Substitutions in a minibinder against the sulfur relay protein TusB

The target was TusB, a sulfur relay protein from Photobacterium. Its binding site combined a helical surface with a neighbouring loop and strands, offering both side chains and exposed backbone to a 64-residue helical minibinder. All structures and binding outcomes described here were predicted by a computational model, and none was measured experimentally.

Target sequence: MLHMIFSSPFQNRALQQCMAQLLPGDEILLLQDGVVAATAPGQLESVLTQGVAVYALDTDLLARGLAGRVVSEVEVIDHNRFVELTVCHPNCMKWA

Starting binder sequence: MTLEEFEEAYKKYESYMTKADRKLFKKLYKLIKKSGSDFLDEYEGGNALKYAIYEFVESIERRA

Predicted complex (target, then binder):
Amino acid sequence: MLHMIFSSPFQNRALQQCMAQLLPGDEILLLQDGVVAATAPGQLESVLTQGVAVYALDTDLLARGLAGRVVSEVEVIDHNRFVELTVCHPNCMKWA
Amino acid sequence: MTLEEFEEAYKKYESYMTKADRKLFKKLYKLIKKSGSDFLDEYEGGNALKYAIYEFVESIERRA
């Protein structure tokens, strides 16, 4: 399943709640204000240590001035790559 | 969003699209047609492609 995080980890617990419900093969996509987590490695520590893939959308990072601040463990993706992820994960869950 | 609404978005925002945007729009158009004209309206959540389409259109709208 693809988990989509739309809110900053500094504004609510959406990302933390998502991380508590991850199953094998699940992946995380950071969108909108959720891309702030891509600059804060402590917020992702538990999922990165589990080997869970974490993605962040490039246009949302750029809109927030964060493009140069993304931690190396997070893969920055464009809209074309996002569409490819939806082929791999047809079903998703929204966390906001 | 219906297939017709997706086509209307292309016409409305065409002048703000790069070559890469147009290529992706054509790719998405084909995917929507394969899945049926109403697949974007089938349900409110759980369909990841629906979110990819909405975020793509929104990113172009921010340029307008």

In the binder's second helix, L24 lay against target H79 and N80, K27 hydrogen-bonded to target N80, and L28 met target V83. Binder G46, in a loop, and A48, in the third helix, paired with the target backbone. Further along that helix, Y51 rested on target M4, F6, C92 and K94. Each design was compared with the parent sequence, the best design up to that point. Target residues are labelled as such, and all others belong to the binder.

The design carrying L24A and G46S was predicted to bind more weakly than the starting sequence. A24 still met target H79 and N80, while S46 kept the backbone hydrogen bond to target C92 and added further contact there. K27 gained a salt bridge to target E84, but A52 lost its packing on target V83. The new contacts may not have made up for poorer hydrophobic packing.

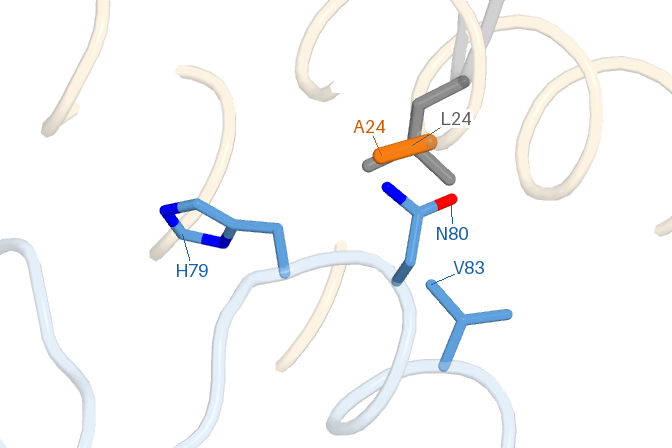
L24A beside target H79, N80 and V83, with the old side chain in gray, the new one in orange and target residues in blue. In every panel, a dashed line is a polar contact in that particular model; some don't hold up in repeat predictions, and the text doesn't count them.

With G46E and E55M, predicted binding was much weaker. M55 packed against target L31 and F82 and removed a negative charge near target D60, but gave up the hydrogen bond to target Q32. The backbone bonds to target C92 and P90 disappeared, as did the salt bridge from R62 to target D60. These losses probably outweighed any relief of charge repulsion.

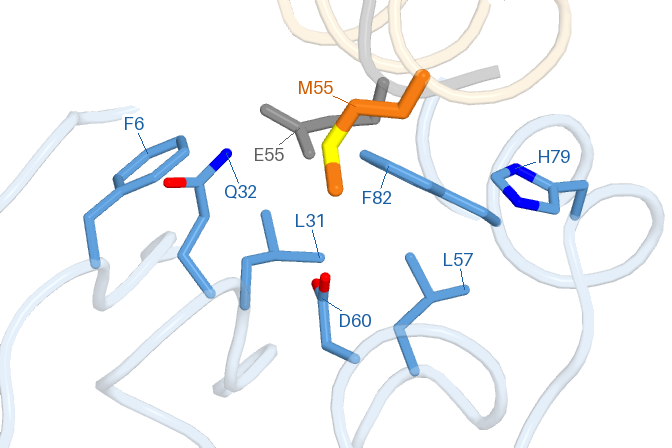
E55M among target residues including L31, Q32, D60 and F82.

L24Q with G46V was also predicted to bind far more weakly. The model could not place this binder reliably, so its new contacts were unknown. Glutamine put a polar group where leucine had packed on target H79 and N80, and valine may have restricted the loop beside target C92.

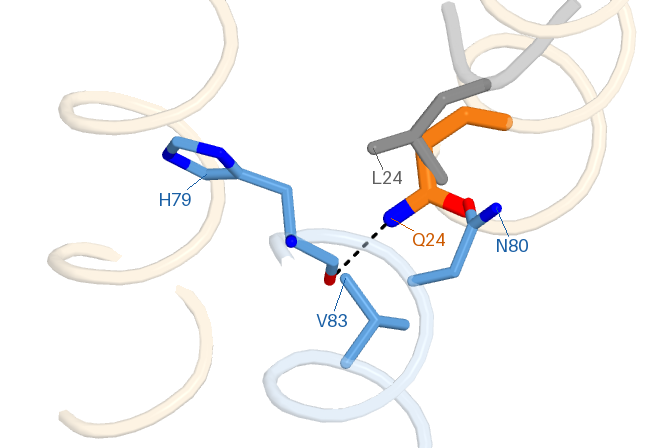
L24Q near target H79, N80 and V83.

Combining L24F and A48E weakened predicted binding sharply and left the binder's position uncertain. A48 had fitted against target T86 and C92 while bonding to the backbone of target P90. So close an approach may leave little room for a charged glutamate, although the larger ring at position 24 could also have contributed.

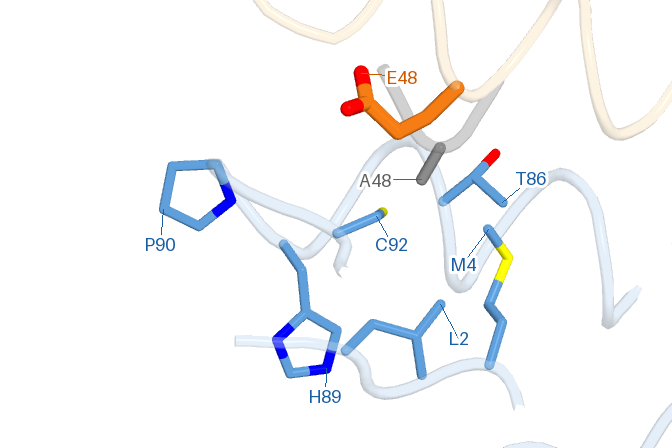
A48E with target residues including T86, P90 and C92.

The L31T and S59L design was predicted to bind much more weakly, and no dependable complex emerged. Binder L31 had only grazed target V83, whereas S59 had hydrogen-bonded to target H79. A leucine side chain cannot make that bond, which offers one possible explanation.

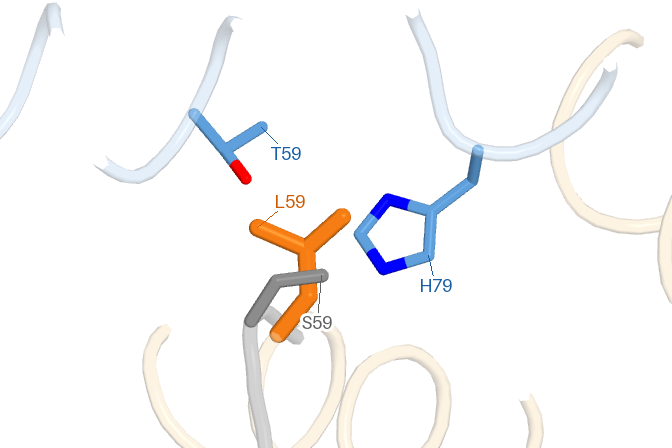
Binder S59L beside target T59 and H79.

For L24F with L28H, both in the second helix, the prediction was again far weaker binding with no clear placement. The original leucines had covered target H79, N80 and V83. Rigid rings may fit this surface less well, and histidine is a more polar partner for the target's valine.

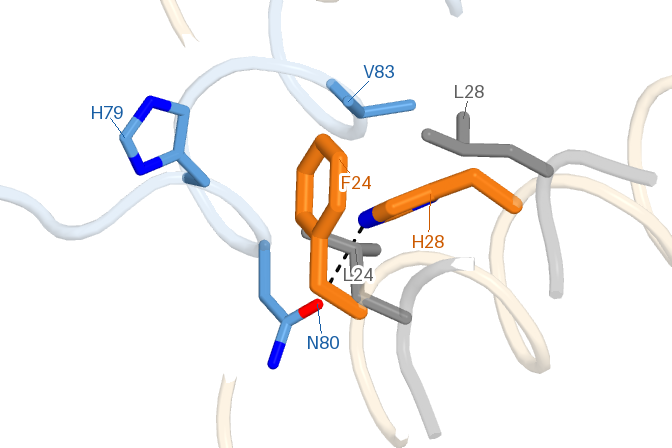
L24F and L28H opposite target H79, N80 and V83.

L28Q and A52I together caused a large fall in predicted binding, and the model gave no trustworthy arrangement. L28 and A52 had both met target V83, with A52 also against target F82. Added polarity at position 28 or branched bulk at position 52 could have disturbed this hydrophobic patch.

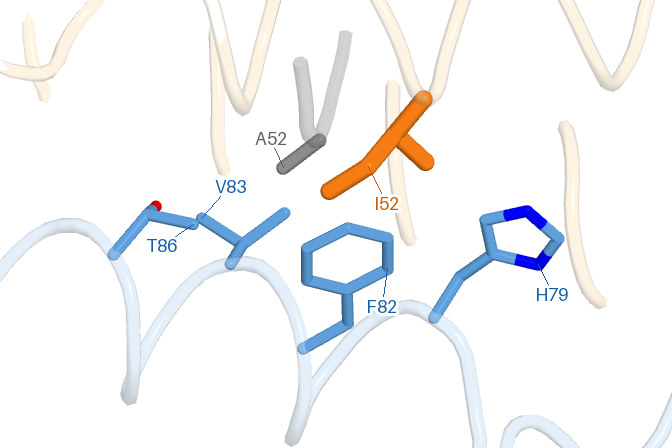
A52I facing target H79, F82, V83 and T86.

A design with L31R and F56L was expected to bind much more weakly, and its contacts could not be assigned. F56L removed the aromatic ring that had rested on target H79, while L31R introduced a charge near the nonpolar target V83. Either change might have been responsible.

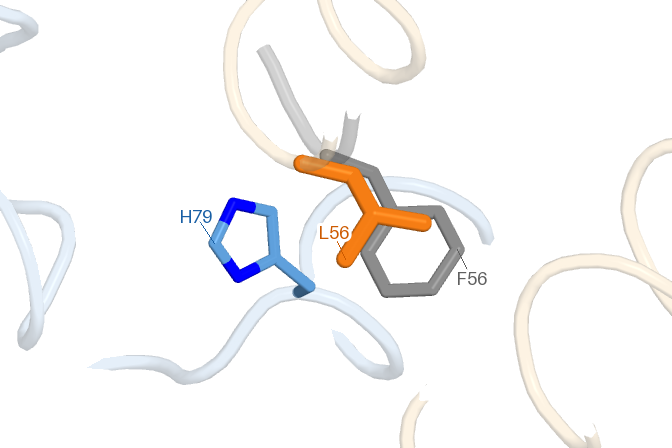
F56L next to target H79.

K27L paired with G46V was predicted to bind more weakly. L27 lost the hydrogen bond to target N80 and found no lasting contact in its place. V46 packed on target C92 but lacked glycine's backbone bond to it, suggesting that side-chain packing was an inadequate replacement for the lost polar contacts.

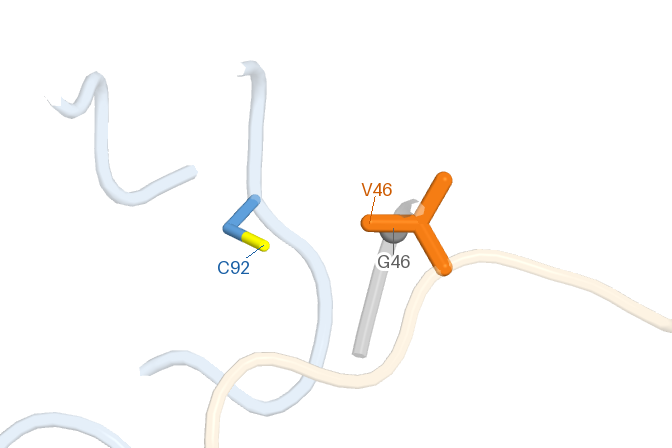
G46V beside target C92.

The substitutions A48Y and E55G greatly reduced predicted binding and left the docking unresolved. Tyrosine was probably too large for alanine's place against target T86 and C92. Glycine removed the side chain that had reached target Q32 and F82, and it also tends to destabilize helices.

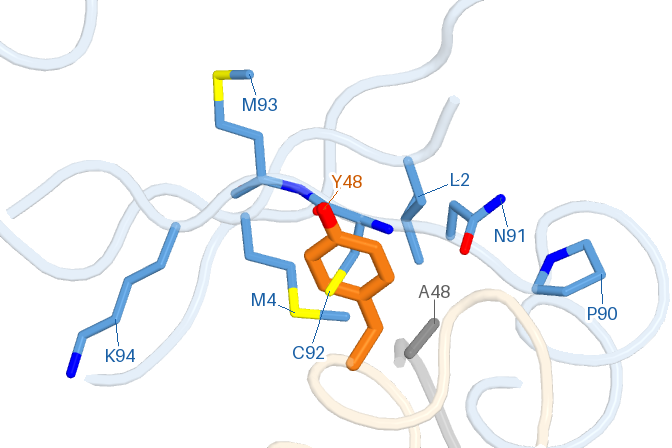
A48Y, with the variant laid onto the earlier design's pose, near target residues including M4, P90, C92 and K94.

L49I with E58Q was predicted to bind far more weakly, with no reliable bound structure. Both changes were chemically modest, and both sites were peripheral: L49 had brushed target V83 and T86, and E58 had just reached target Q32. The contacts did not explain so large an effect.

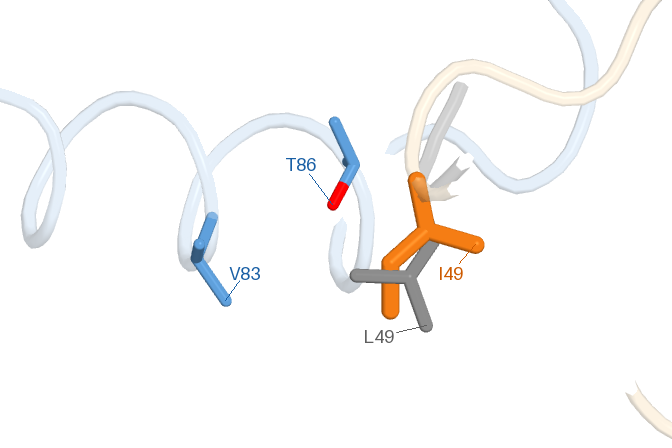
L49I near target V83 and T86.

Weaker binding was predicted for L24I with E58I. Position 58 remained in marginal contact with target Q32. I24 kept leucine's packing on target H79 but not on target N80, and target V83 gained contact with K27 while losing it with A52. The shape of residue 24 may therefore matter as well as its hydrophobicity.

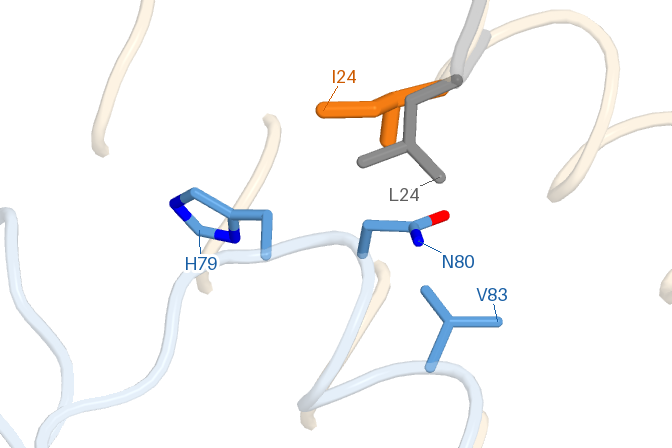
L24I with target H79, N80 and V83.

The loop substitutions G46E and N47D gave a design predicted to bind much more weakly. N47 had lightly touched target P90 and C92, and the new acidic residues only skimmed target C92. As in the earlier G46E design, the backbone bonds from positions 46 and 48 were lost. Y51 exchanged target C92 and K94 for target Q32 and F82, consistent with the binder slipping away from the strand.

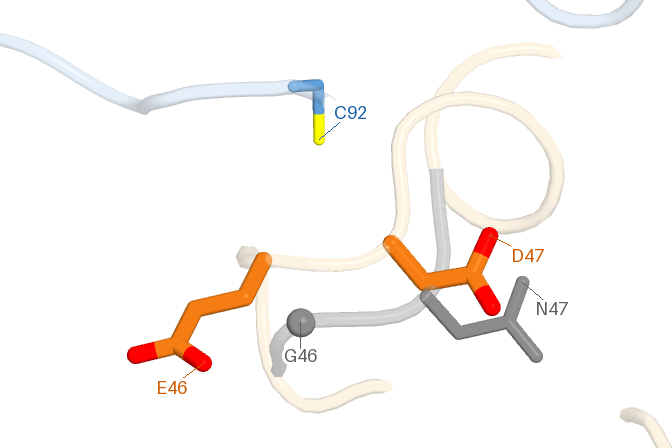
G46E and N47D beside target C92, with the old binder laid onto the new pose.

The design carrying A20S and K27R was predicted to bind more tightly, and it replaced the starting design as the parent sequence. S20 came just within reach of target N80, where alanine had made no consistent contact. R27 traded lysine's hydrogen bond to target N80 for glancing contacts with target N80, V83 and E84. These contacts did not account for the gain or show which substitution produced it.

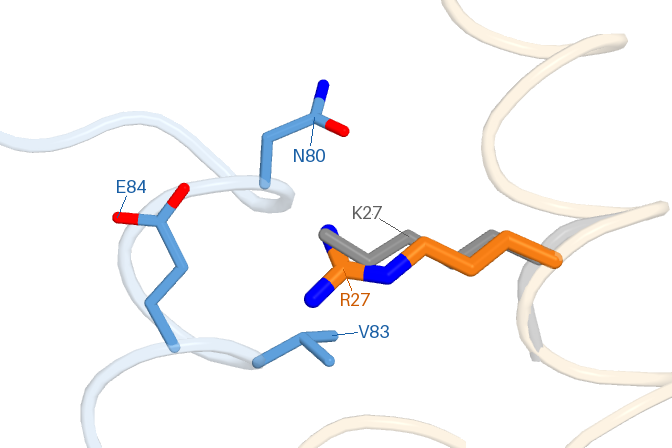
K27R near target N80, V83 and E84.

Adding S35Q and S59T tightened predicted binding further, and both were carried into the parent sequence. Position 35 had no stable target contact before or after. Binder T59 retained serine's hydrogen bond to target H79 and also packed against target T59 and H79. Threonine's extra methyl group plausibly filled space while its hydroxyl preserved the bond, although S59T was not tested alone.

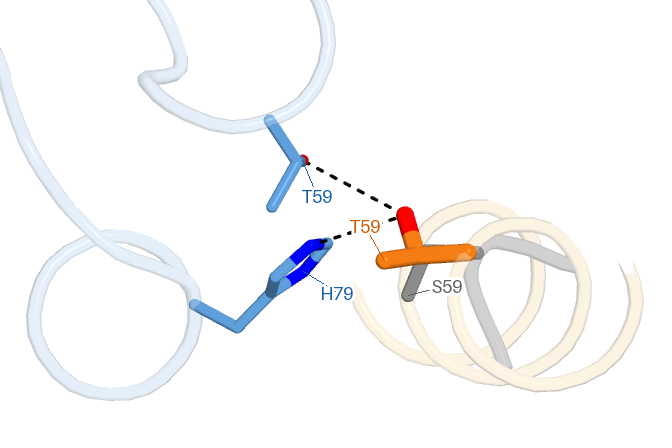
Binder S59T beside target T59 and H79.

L24A with the reversion R27K was predicted to bind more weakly than this parent. R27 had by now only grazed target V83, whereas K27 formed a salt bridge with target E84. A24 stayed against target H79 and N80, and its backbone bonded to the latter. However, A52 again lost its packing on target V83, which may have mattered more than the polar gains.

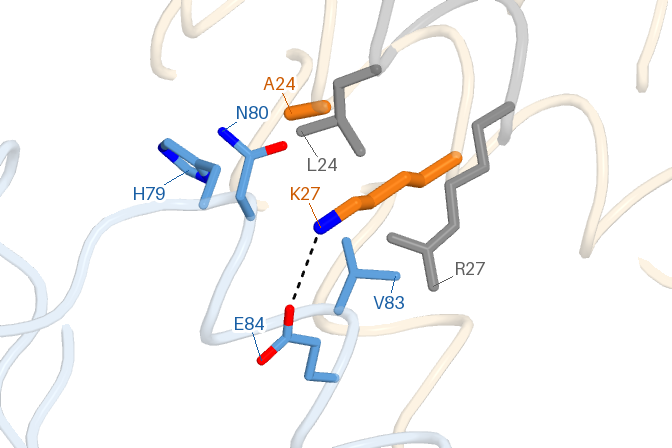
L24A and R27K with target H79, N80, V83 and E84.

K23E with R27K left predicted binding about unchanged, and the parent sequence was retained. Neither residue at position 23 engaged the target consistently, and K27, like R27, only brushed target V83. This suggested that arginine was not essential and that L24A was the likelier cause of the preceding loss.

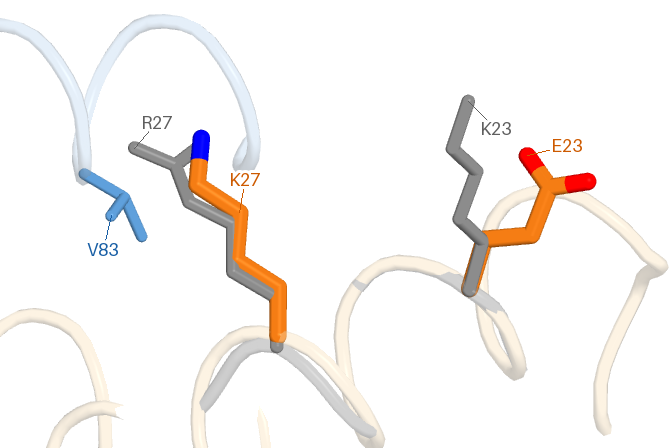
R27K and K23E shown with target V83.

D21E combined with L24A was predicted to bind more weakly. E21 made faint contact with target T59 and H79, which aspartate had not, and A24 still met target H79 and N80. New hydrogen bonds linked S20 to target D78 and R27 to the backbone of target N80. As in every L24A design, though, A52 no longer packed on target V83, suggesting that leucine helped to seat the neighbouring helix.

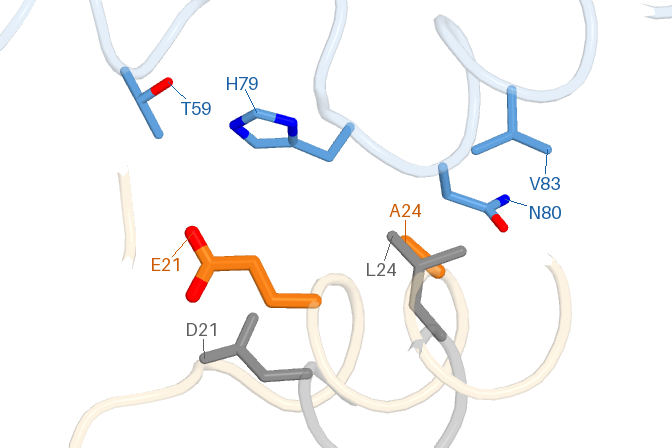
L24A and D21E near target T59, H79, N80 and V83.

The best design overall carried A20S, K27R, S35Q and S59T. It was predicted to bind much more tightly than the starting sequence, and its interface was modelled with confidence.

Final binder sequence: MTLEEFEEAYKKYESYMTKSDRKLFKRLYKLIKKQGSDFLDEYEGGNALKYAIYEFVETIERRA

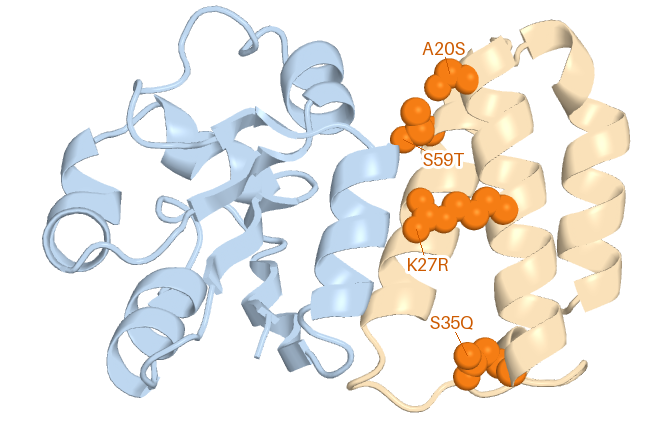
The whole final complex, with the target in pale blue, the binder in pale orange and side chains that differ from the start as orange spheres.

Because substitutions came in pairs, the preferences of single positions remained inferences. The predictions favored glycine at 46 and alanine at 48, small residues that allowed backbone pairing with target C92 and P90. They also favored leucines at 24 and 28, a compact A52 and an aromatic F56 over the target helix bearing H79, N80, F82 and V83. Y51, which was never varied, supplied a broad ring against target M4, F6, C92 and K94. The preferred polar contacts were E55 to target Q32 and a hydroxyl at position 59 to target H79, with threonine adding packing there. Position 27 accepted either lysine or arginine. The predictions disfavored designs that put bulk or charge at 46 and 48, replaced the interface leucines, or gained peripheral polar contacts at the cost of packing between A52 and target V83.